Client: The target is a rhodanese domain-containing protein from Alphaproteobacteria: MTKLTAYDAIQHAAAGKITVIDVREAAEVKSSGIAKGALHIPLATLVMKANPQGPDFDARLGQGKPIAVYCAVGGRAGMATQTLQRMGYEAHNIGGFGDWVSAGGPVA

The starting binder is an antibody Fv: VH: EVTLKESGPALVKPTQTLTLTCTFSGFSVSSSTFAAGWIRQPPGKALEWLANIFVDDYKQYNPSLKNRLTISKDTSKNQVVLTMTNMDPVDTATYYCARLRVGTFDVWGQGTMVTVSS VL: DIQMTQSPSSLSASVGDRVTITCLASEDIGNKLAWYQQKPGKAPKLLIYAADNLQSGVPSRFSGSGSGTDYTLTISSLQPEDFATYYCQQKKSIPLTFGGGTKVEIK

Folding the sequences together gives this model.
């Protein structure tokens, strides 16, 4: 199976076919902006937001779309991807915010 | 405790537009956890999924219904609204709204029977 | 579209019987399956989510199993309140689709 790149995620996100998650901390997002349309879910809160049985579930994660995850450079996104996969999501590590920007991804 | 209640006409004539509302109690349609859908069941037949709506206004529709469906929410009334155009006798069914959790419906309304007849 | 085929379409059983209902998906759905119970004149009630997870408040005599395309709902000891129609539903892709139902009747 071909690895999902930031470029692929940009195309699928524009088509409404993928959910993008930024797992960086709030200060990082404030500093750089966020991928347009991405959900901001810091890594520490991911399990709470992704648990459909929990009170803090983010219903946008339940849309049946693949999930693309990025962080600053890719390390936290790798952990997030593994966590989401164990929870039953189709998740892909697309690297860092810089990869999104370099591939021409829109920023908000 | 979360409850849902469907409301709308019991009788609709062919070609008319059906509008159904689903009122949520004990849960906000503006909550980040909000997602809901509509399912129908013709008398004595299986369930058929119609549409879903999410907190961010993302919508999913059954493609077999050829753009006859519109789903929306009215946050001021805590309601979800389904509109179905060009009703036909084959659309006679009980219509349910339900709370959606990752493709699964965990809380259902009581249903409202809609008969389409001239 | 993913087609869900339930079998049997109906069955007769006695209180205390072990009942098994099967659901076959037209493609691998990766445990993305739910089971519902529906009594006459009532809305469906969720029993099992993600193939084998029991919904809160559902009696432990209900269990789900299976993988890939083949899934099973089991009632270990049938009770009078379990006479109903049971539906499976896949959640892998839209449109969300239900099986045709299995009616469990008193023998």
């Amino acid at each position: 199976m071909t690895k999902l790149t930031a470029y692929d995620a940009i195309q699928h996100a524009a088509a409404g076919k993928i959910t993008v998650i930024d797992v960086r901390e709030a200060a990082e997002v404030k500093s750089s902006g966020i991928a347009k349309g991405a959900l901001h879910i810091p890594l520490a809160t991911l399990v709470m937001k992704a648990n459909p049985q929990g009170p803090d579930f983010d219903a946008r994660l339940g849309q049946g779309k693949p999930i693309a995850v990025y962080c600053a450079v890719g390390g936290r996104a790798g952990m997030a991807t593994q966590t989401l996969q164990r929870m039953g999501y189709e998740a892909h590590n697309i690297g860092g915010f810089g990869d999104w920007v370099s591939a021409g991804g829109p920023v908000a | 405790e979360v409850t849902l209640k469907e409301s709308g006409p019991a009788l609709v004539k062919p070609t008319q537009t059906l509008t159904l509302t689903c009122t949520f109690s004990g849960f906000s349609v503006s909550s980040s956890t909000f997602a809901a859908g509509w399912i129908r069941q013709p008398p004595g037949k299986a369930l058929e999924w119609l549409a879903n709506i999410f907190v961010d206004d993302y919508k999913q529709y059954n493609p077999s219904l050829k753009n006859r469906l519109t789903i929306s929410k009215d946050t001021s009334k805590n309601q979800v609204v389904l509109t179905m155009t060009n009703m036909d006798p084959v659309d006679t069914a009980t219509y349910y709204c339900a709370r959606l959790r990752v493709g699964t419906f965990d809380v259902w309304g009581q249903g409202t029977m809609v008969t389409v007849s001239s | 579209d993913i087609q869900m085929t339930q079998s049997p379409s109906s069955l007769s059983a006695s209180v205390g019987d072990r009942v098994t209902i099967t659901c076959l998906a037209s493609e691998d759905i990766g445990n993305k399956l739910a089971w519902y119970q529906q009594k006459p004149g009532k809305a469906p009630k969720l029993l099992i989510y993600a193939a084998d997870n029991l919904q809160s408040g559902v009696p432990s005599r209900f269990s789900g199993s299976g993988s890939g395309t083949d899934y099973t709902l089991t009632i270990s000891s049938l009770q009078p309140e379990d006479f109903a129609t049971y539906y499976c539903q896949q959640k892998k892709s839209i449109p969300l689709t239900f099986g045709g139902g299995t009616k469990v009747e008193i023998k």

Where do they meet?

Consultant: The site is mostly loop: target P52, Q53, P55 to D58, G62 to K65 and Y89, plus helical A59 and R60. The antibody's heavy chain (HC) supplies most contacts, while the light chain (LC) rests framework Y49 against target Q53. Numbering runs sequentially along each chain. The structures and the binding changes alike come from computer prediction, with nothing measured at the bench. Each variant is compared with the parent sequence, meaning the best design so far.

Client: What does HC Y58→W do in CDR-H2?

Consultant: It ranks far worse. The tyrosine lies against target Q63 and K65, whereas the tryptophan variant cannot be placed reliably. The larger ring may fit poorly there.

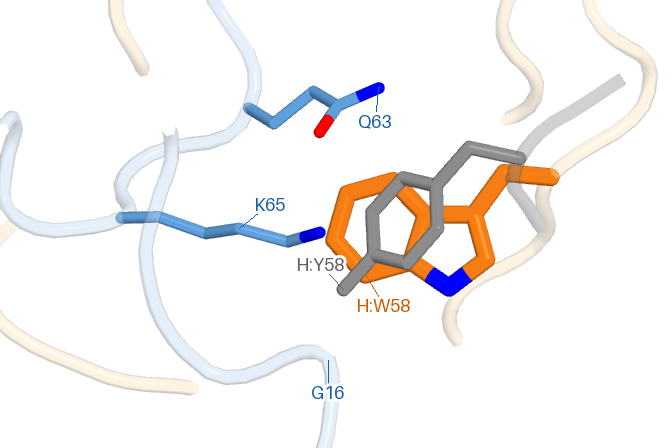
HC Y58→W is shown with the old side chain in gray, the new one in orange, and target G16, Q63 and K65 in blue. Here and below, any dashes link polar atoms that lie close in one sampled model; the text counts only contacts that most of the models share.

Client: And a charged residue there, HC Y58→E?

Consultant: Predicted affinity decreases sharply. Glutamate could in principle pair with target K65, but no dependable binding mode emerges. A negative charge seems no substitute for the ring's packing.

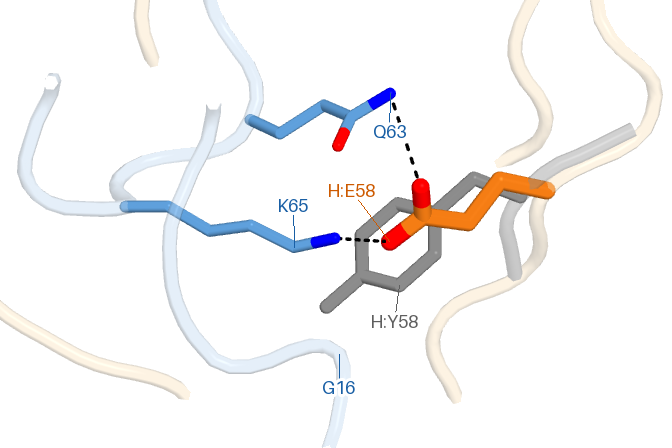
HC Y58→E appears beside target G16, Q63 and K65.

Client: What about HC Y58→L?

Consultant: The calculation strongly disfavors it. Leucine is nonpolar but lacks tyrosine's flat face and hydroxyl. Its placement is uncertain, so I can only infer that hydrophobicity alone is insufficient beside target Q63 and K65.

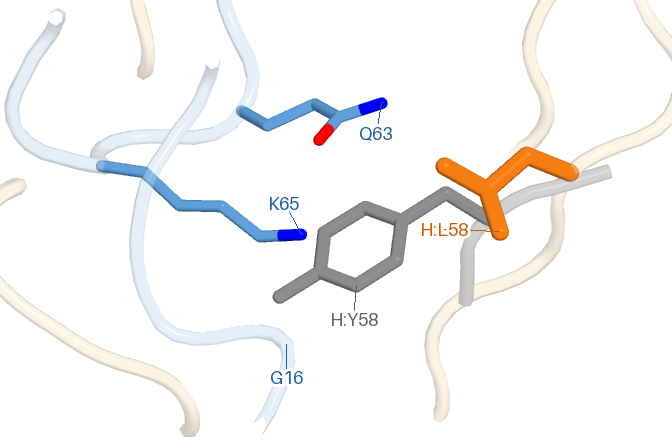
HC Y58→L is drawn with target G16, Q63 and K65.

Client: How does HC Y58→P fare?

Consultant: It underperforms badly in silico, with no trustworthy pose. Proline removes the aromatic ring and restricts the backbone, and either could be responsible. HC Y58 stays.

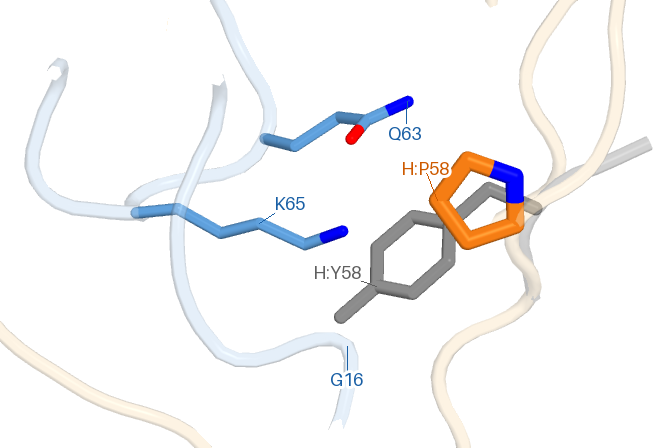
HC Y58→P is laid onto the parent's pose, near target G16, Q63 and K65.

Client: Elsewhere in CDR-H2, what about HC F54→Y?

Consultant: This swap is computed to be highly unfavorable. Phenylalanine sits against target G62 and Q63, and adding a hydroxyl leaves the complex without a reliable arrangement. A polar group at the ring's tip may be hard to accommodate.

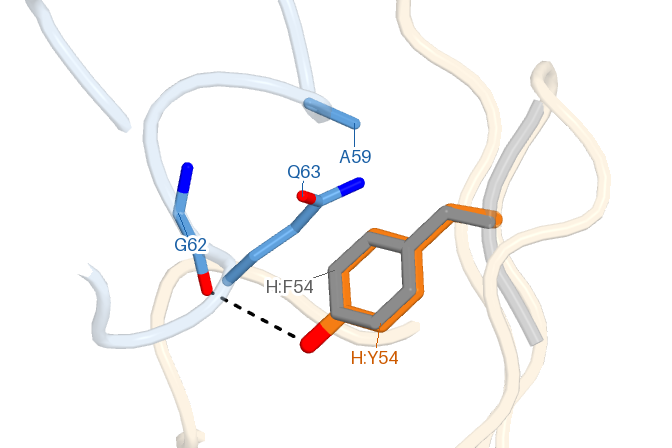
HC F54→Y is shown with target A59, G62 and Q63.

Client: What happens with HC F34→M in CDR-H1?

Consultant: Predicted affinity increases, and this variant becomes the parent sequence. Both the rigid ring and the flexible methionine only graze target A59, so the contacts do not explain the gain.

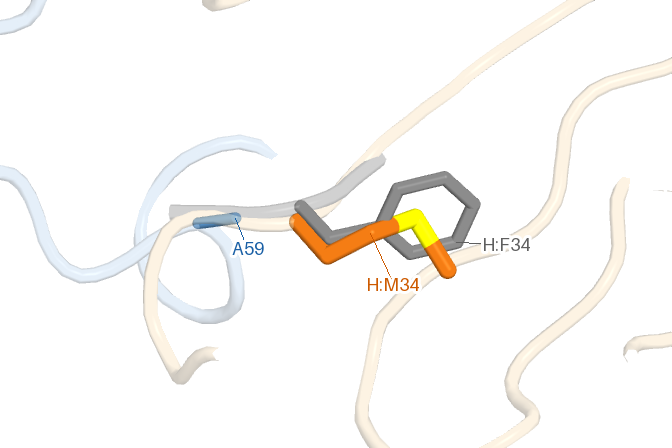
HC F34→M appears near target A59.

Client: And next door, HC T33→S?

Consultant: It ranks better and is carried forward with HC M34. In the parent, threonine leans on target D56 and F57. Serine instead hydrogen-bonds to the backbone of target P55 and F57. Dropping the methyl group plausibly lets the hydroxyl approach the loop's main chain at a more suitable angle.

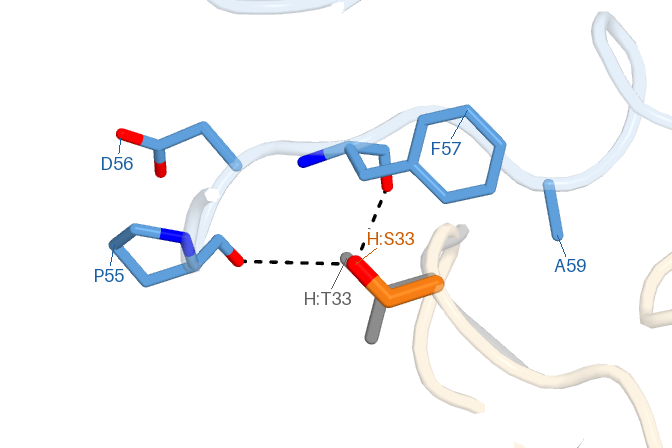
HC T33→S is drawn among target P55, D56, F57 and A59.

Client: What does LC Q55→M do in CDR-L2?

Consultant: Predicted affinity is essentially unchanged, so the parent sequence stands. Glutamine and methionine each just brush target Q53, probably too lightly for their different polarity to matter.

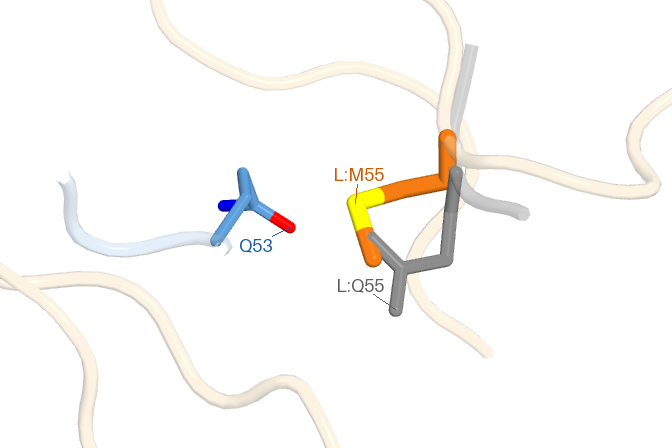
LC Q55→M is shown beside target Q53.

Client: In CDR-H3, how about HC R101→I?

Consultant: It ranks far worse. Arginine lies along target P52 and F57, while isoleucine reaches only P52. HC S33 also loses its hydrogen bonds to the backbone of target P55 and F57. Arginine's long side chain appears to serve as a packing surface, and it may also hold this loop where the serine can reach it.

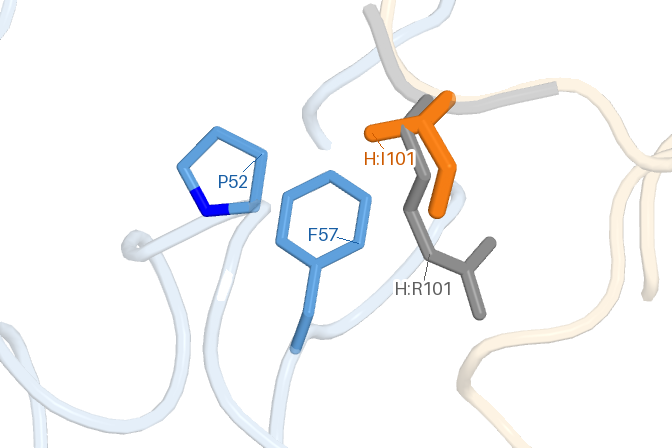
HC R101→I appears with target P52 and F57.

Client: And its neighbor, HC V102→Y?

Consultant: That variant underperforms in silico. Valine nestles against target P52 and F57. Tyrosine keeps target P52 and reaches G62 and Y89, but gives up F57. The wider reach apparently does not make up for a compact nonpolar fit against that ring.

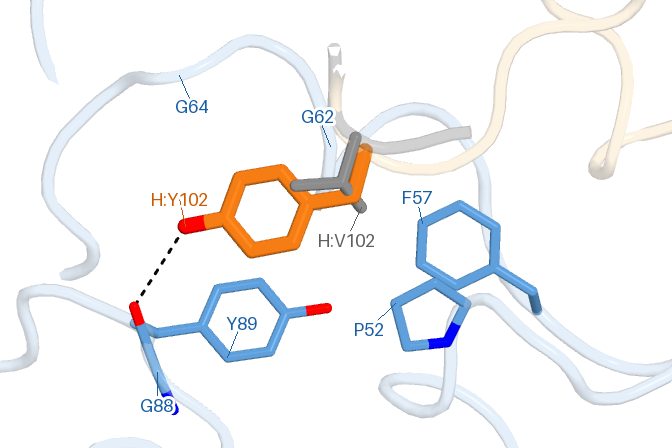
HC V102→Y is drawn with target P52, F57, G62, G64, G88 and Y89.

Client: Back in CDR-H2, what about HC F54→W?

Consultant: It ranks about level and is not adopted. Tryptophan keeps the packing against target G62 and Q63, and it both touches target A59 and hydrogen-bonds to its backbone. Meanwhile, HC S33 loses its bond to target P55, so gains and losses may cancel. Since this larger ring is tolerated, tyrosine's problem here is unlikely to be size alone.

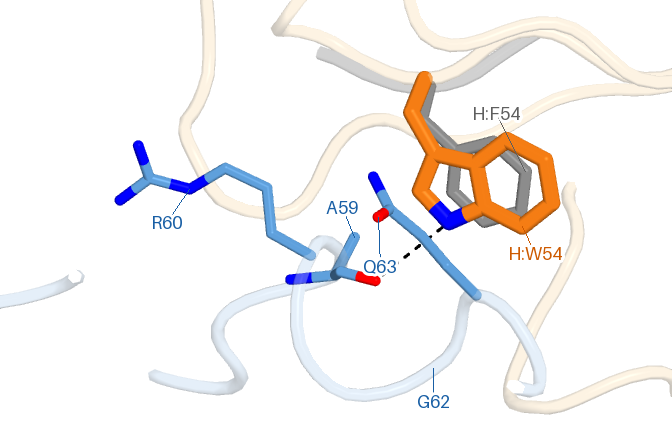
HC F54→W is shown among target A59, R60, G62 and Q63.

Client: What comes of HC S32→M in CDR-H1?

Consultant: The swap is computed to be neutral, and serine stays. Either residue forms a hydrogen bond from its own backbone to that of target A59. Such a bond uses no side-chain atoms, which likely explains the tolerance.

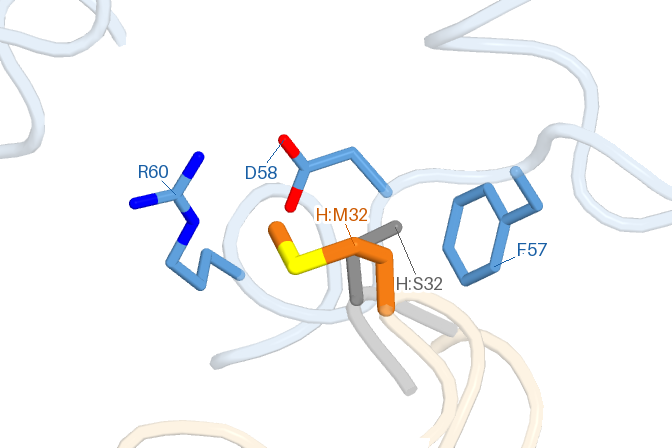
HC S32→M appears near target F57, D58 and R60.

Client: How does HC Y58→N compare?

Consultant: Predicted affinity decreases steeply. Asparagine touches target Q63 and hydrogen-bonds to it, but tyrosine's contact with target K65 is gone. Together with the other swaps here, this suggests that the site suits tyrosine's particular length and shape, which an added hydrogen bond cannot replace.

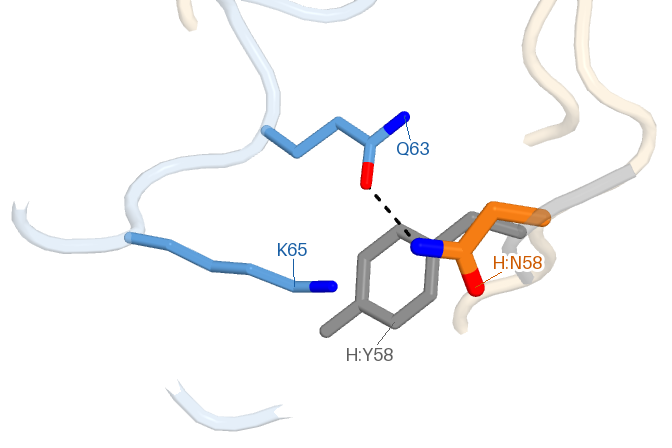
HC Y58→N is drawn beside target Q63 and K65.

Client: What about HC G103→L in CDR-H3?

Consultant: It outperforms the parent sequence in silico and takes its place. Glycine has no consistent contact with the target, whereas leucine presses against target Q63. Neighboring HC V102 also picks up target G62. The new side chain probably fills unused space along this loop.

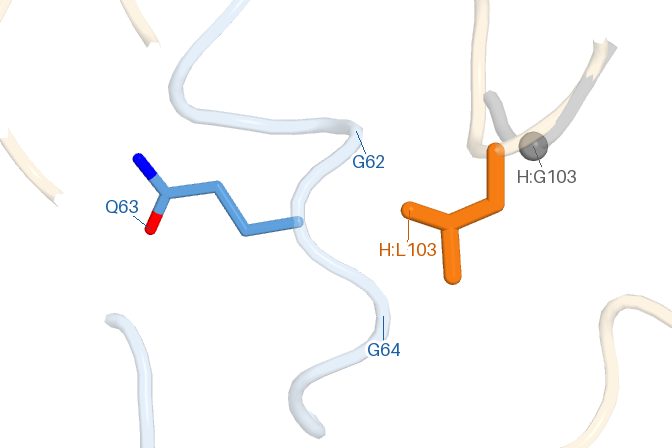
HC G103→L is shown with target G62, Q63 and G64.

Client: What if HC M34→F now restores the starting residue?

Consultant: The ranking hardly moves, so methionine is retained. Both residues again make only glancing contact with target A59. Methionine's earlier advantage is not evident alongside HC S33 and L103, so it may depend on the surrounding sequence, though the contacts offer no reason.

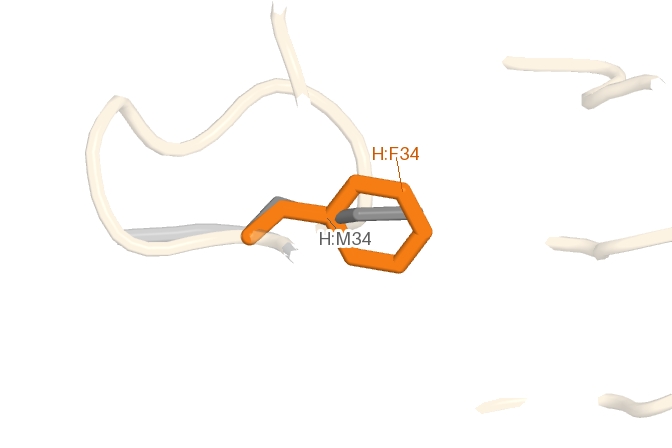
HC M34→F is shown with no target residue close enough to draw.

Client: And HC D56→Y in CDR-H2?

Consultant: It is heavily disfavored by the calculation. Aspartate sits against target R60 and hydrogen-bonds to target Q63, while the tyrosine variant has no well-defined placement. A short acidic group likely suits the neighboring arginine better than a bulky neutral ring does.

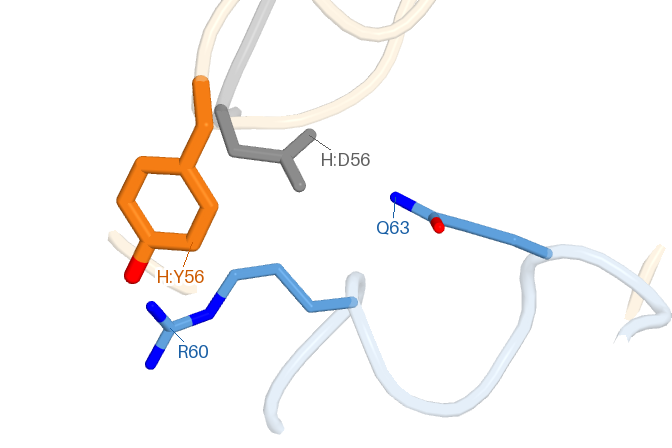
HC D56→Y is laid onto the parent's pose, beside target R60 and Q63.

Client: What does HC R101→N do?

Consultant: It ranks worse and is set aside. Asparagine hydrogen-bonds to the backbone of target P52, in place of arginine's packing along target P52 and F57. HC V55 also loses its contact with target R60. As with isoleucine, the shorter side chain seems unable to span that patch.

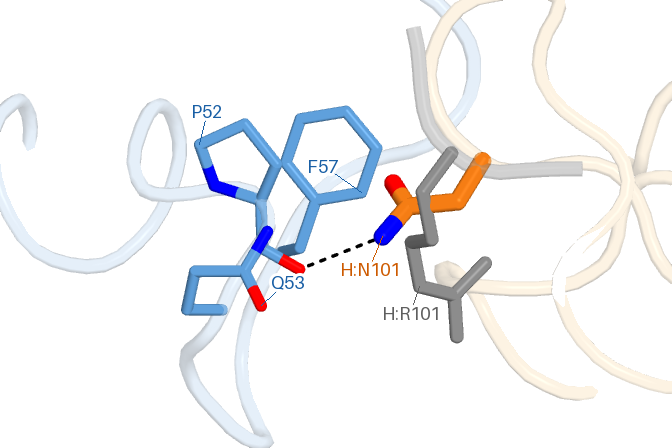
HC R101→N appears with target P52, Q53 and F57.

Client: Which design is best overall?

Consultant: The one carrying HC T33→S/F34→M/G103→L. It ranks far better than the start, and its interface is predicted with confidence.

Its sequence is: VH: EVTLKESGPALVKPTQTLTLTCTFSGFSVSSSSMAAGWIRQPPGKALEWLANIFVDDYKQYNPSLKNRLTISKDTSKNQVVLTMTNMDPVDTATYYCARLRVLTFDVWGQGTMVTVSS VL: DIQMTQSPSSLSASVGDRVTITCLASEDIGNKLAWYQQKPGKAPKLLIYAADNLQSGVPSRFSGSGSGTDYTLTISSLQPEDFATYYCQQKKSIPLTFGGGTKVEIK

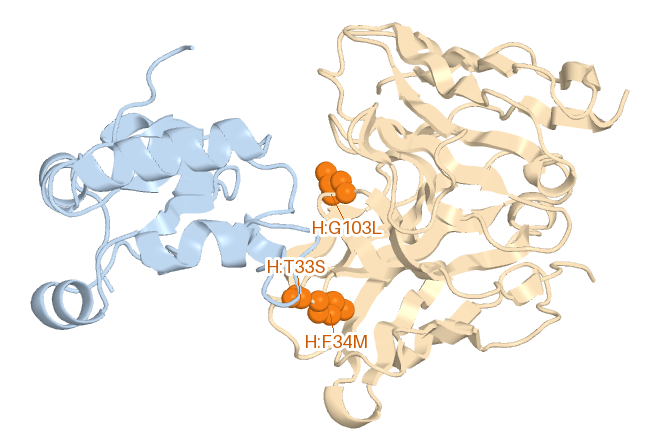
The whole final complex shows the target in pale blue, the binder in pale orange, and the side chains that differ from the start as orange spheres.

Client: So what does this target want from a binder?

Consultant: The predictions favor a close fit to two loop patches. Around target P52 to F57, they favor a small hydroxyl at HC 33 to bond with the backbone, a long arginine at HC 101 and a compact valine at HC 102, with LC Y49 against target Q53.

Around target R60 to K65, they favor surrounding Q63 with phenylalanine or tryptophan at HC 54, aspartate at HC 56, tyrosine at HC 58 and leucine at HC 103. HC V55 against target R60 and HC Q60 bonded to the backbone of target Q63 complete the modelled interface, although no swap tests them.

HC 32 and LC 55 each tolerate methionine, and HC 34 accepts methionine or phenylalanine in the final sequence. The predictions argue against replacing HC Y58, shortening HC R101, or putting tyrosine at HC 54, 56 or 102. They also favor keeping the packing on target F57 and K65 over trading it for a new hydrogen bond or a wider reach.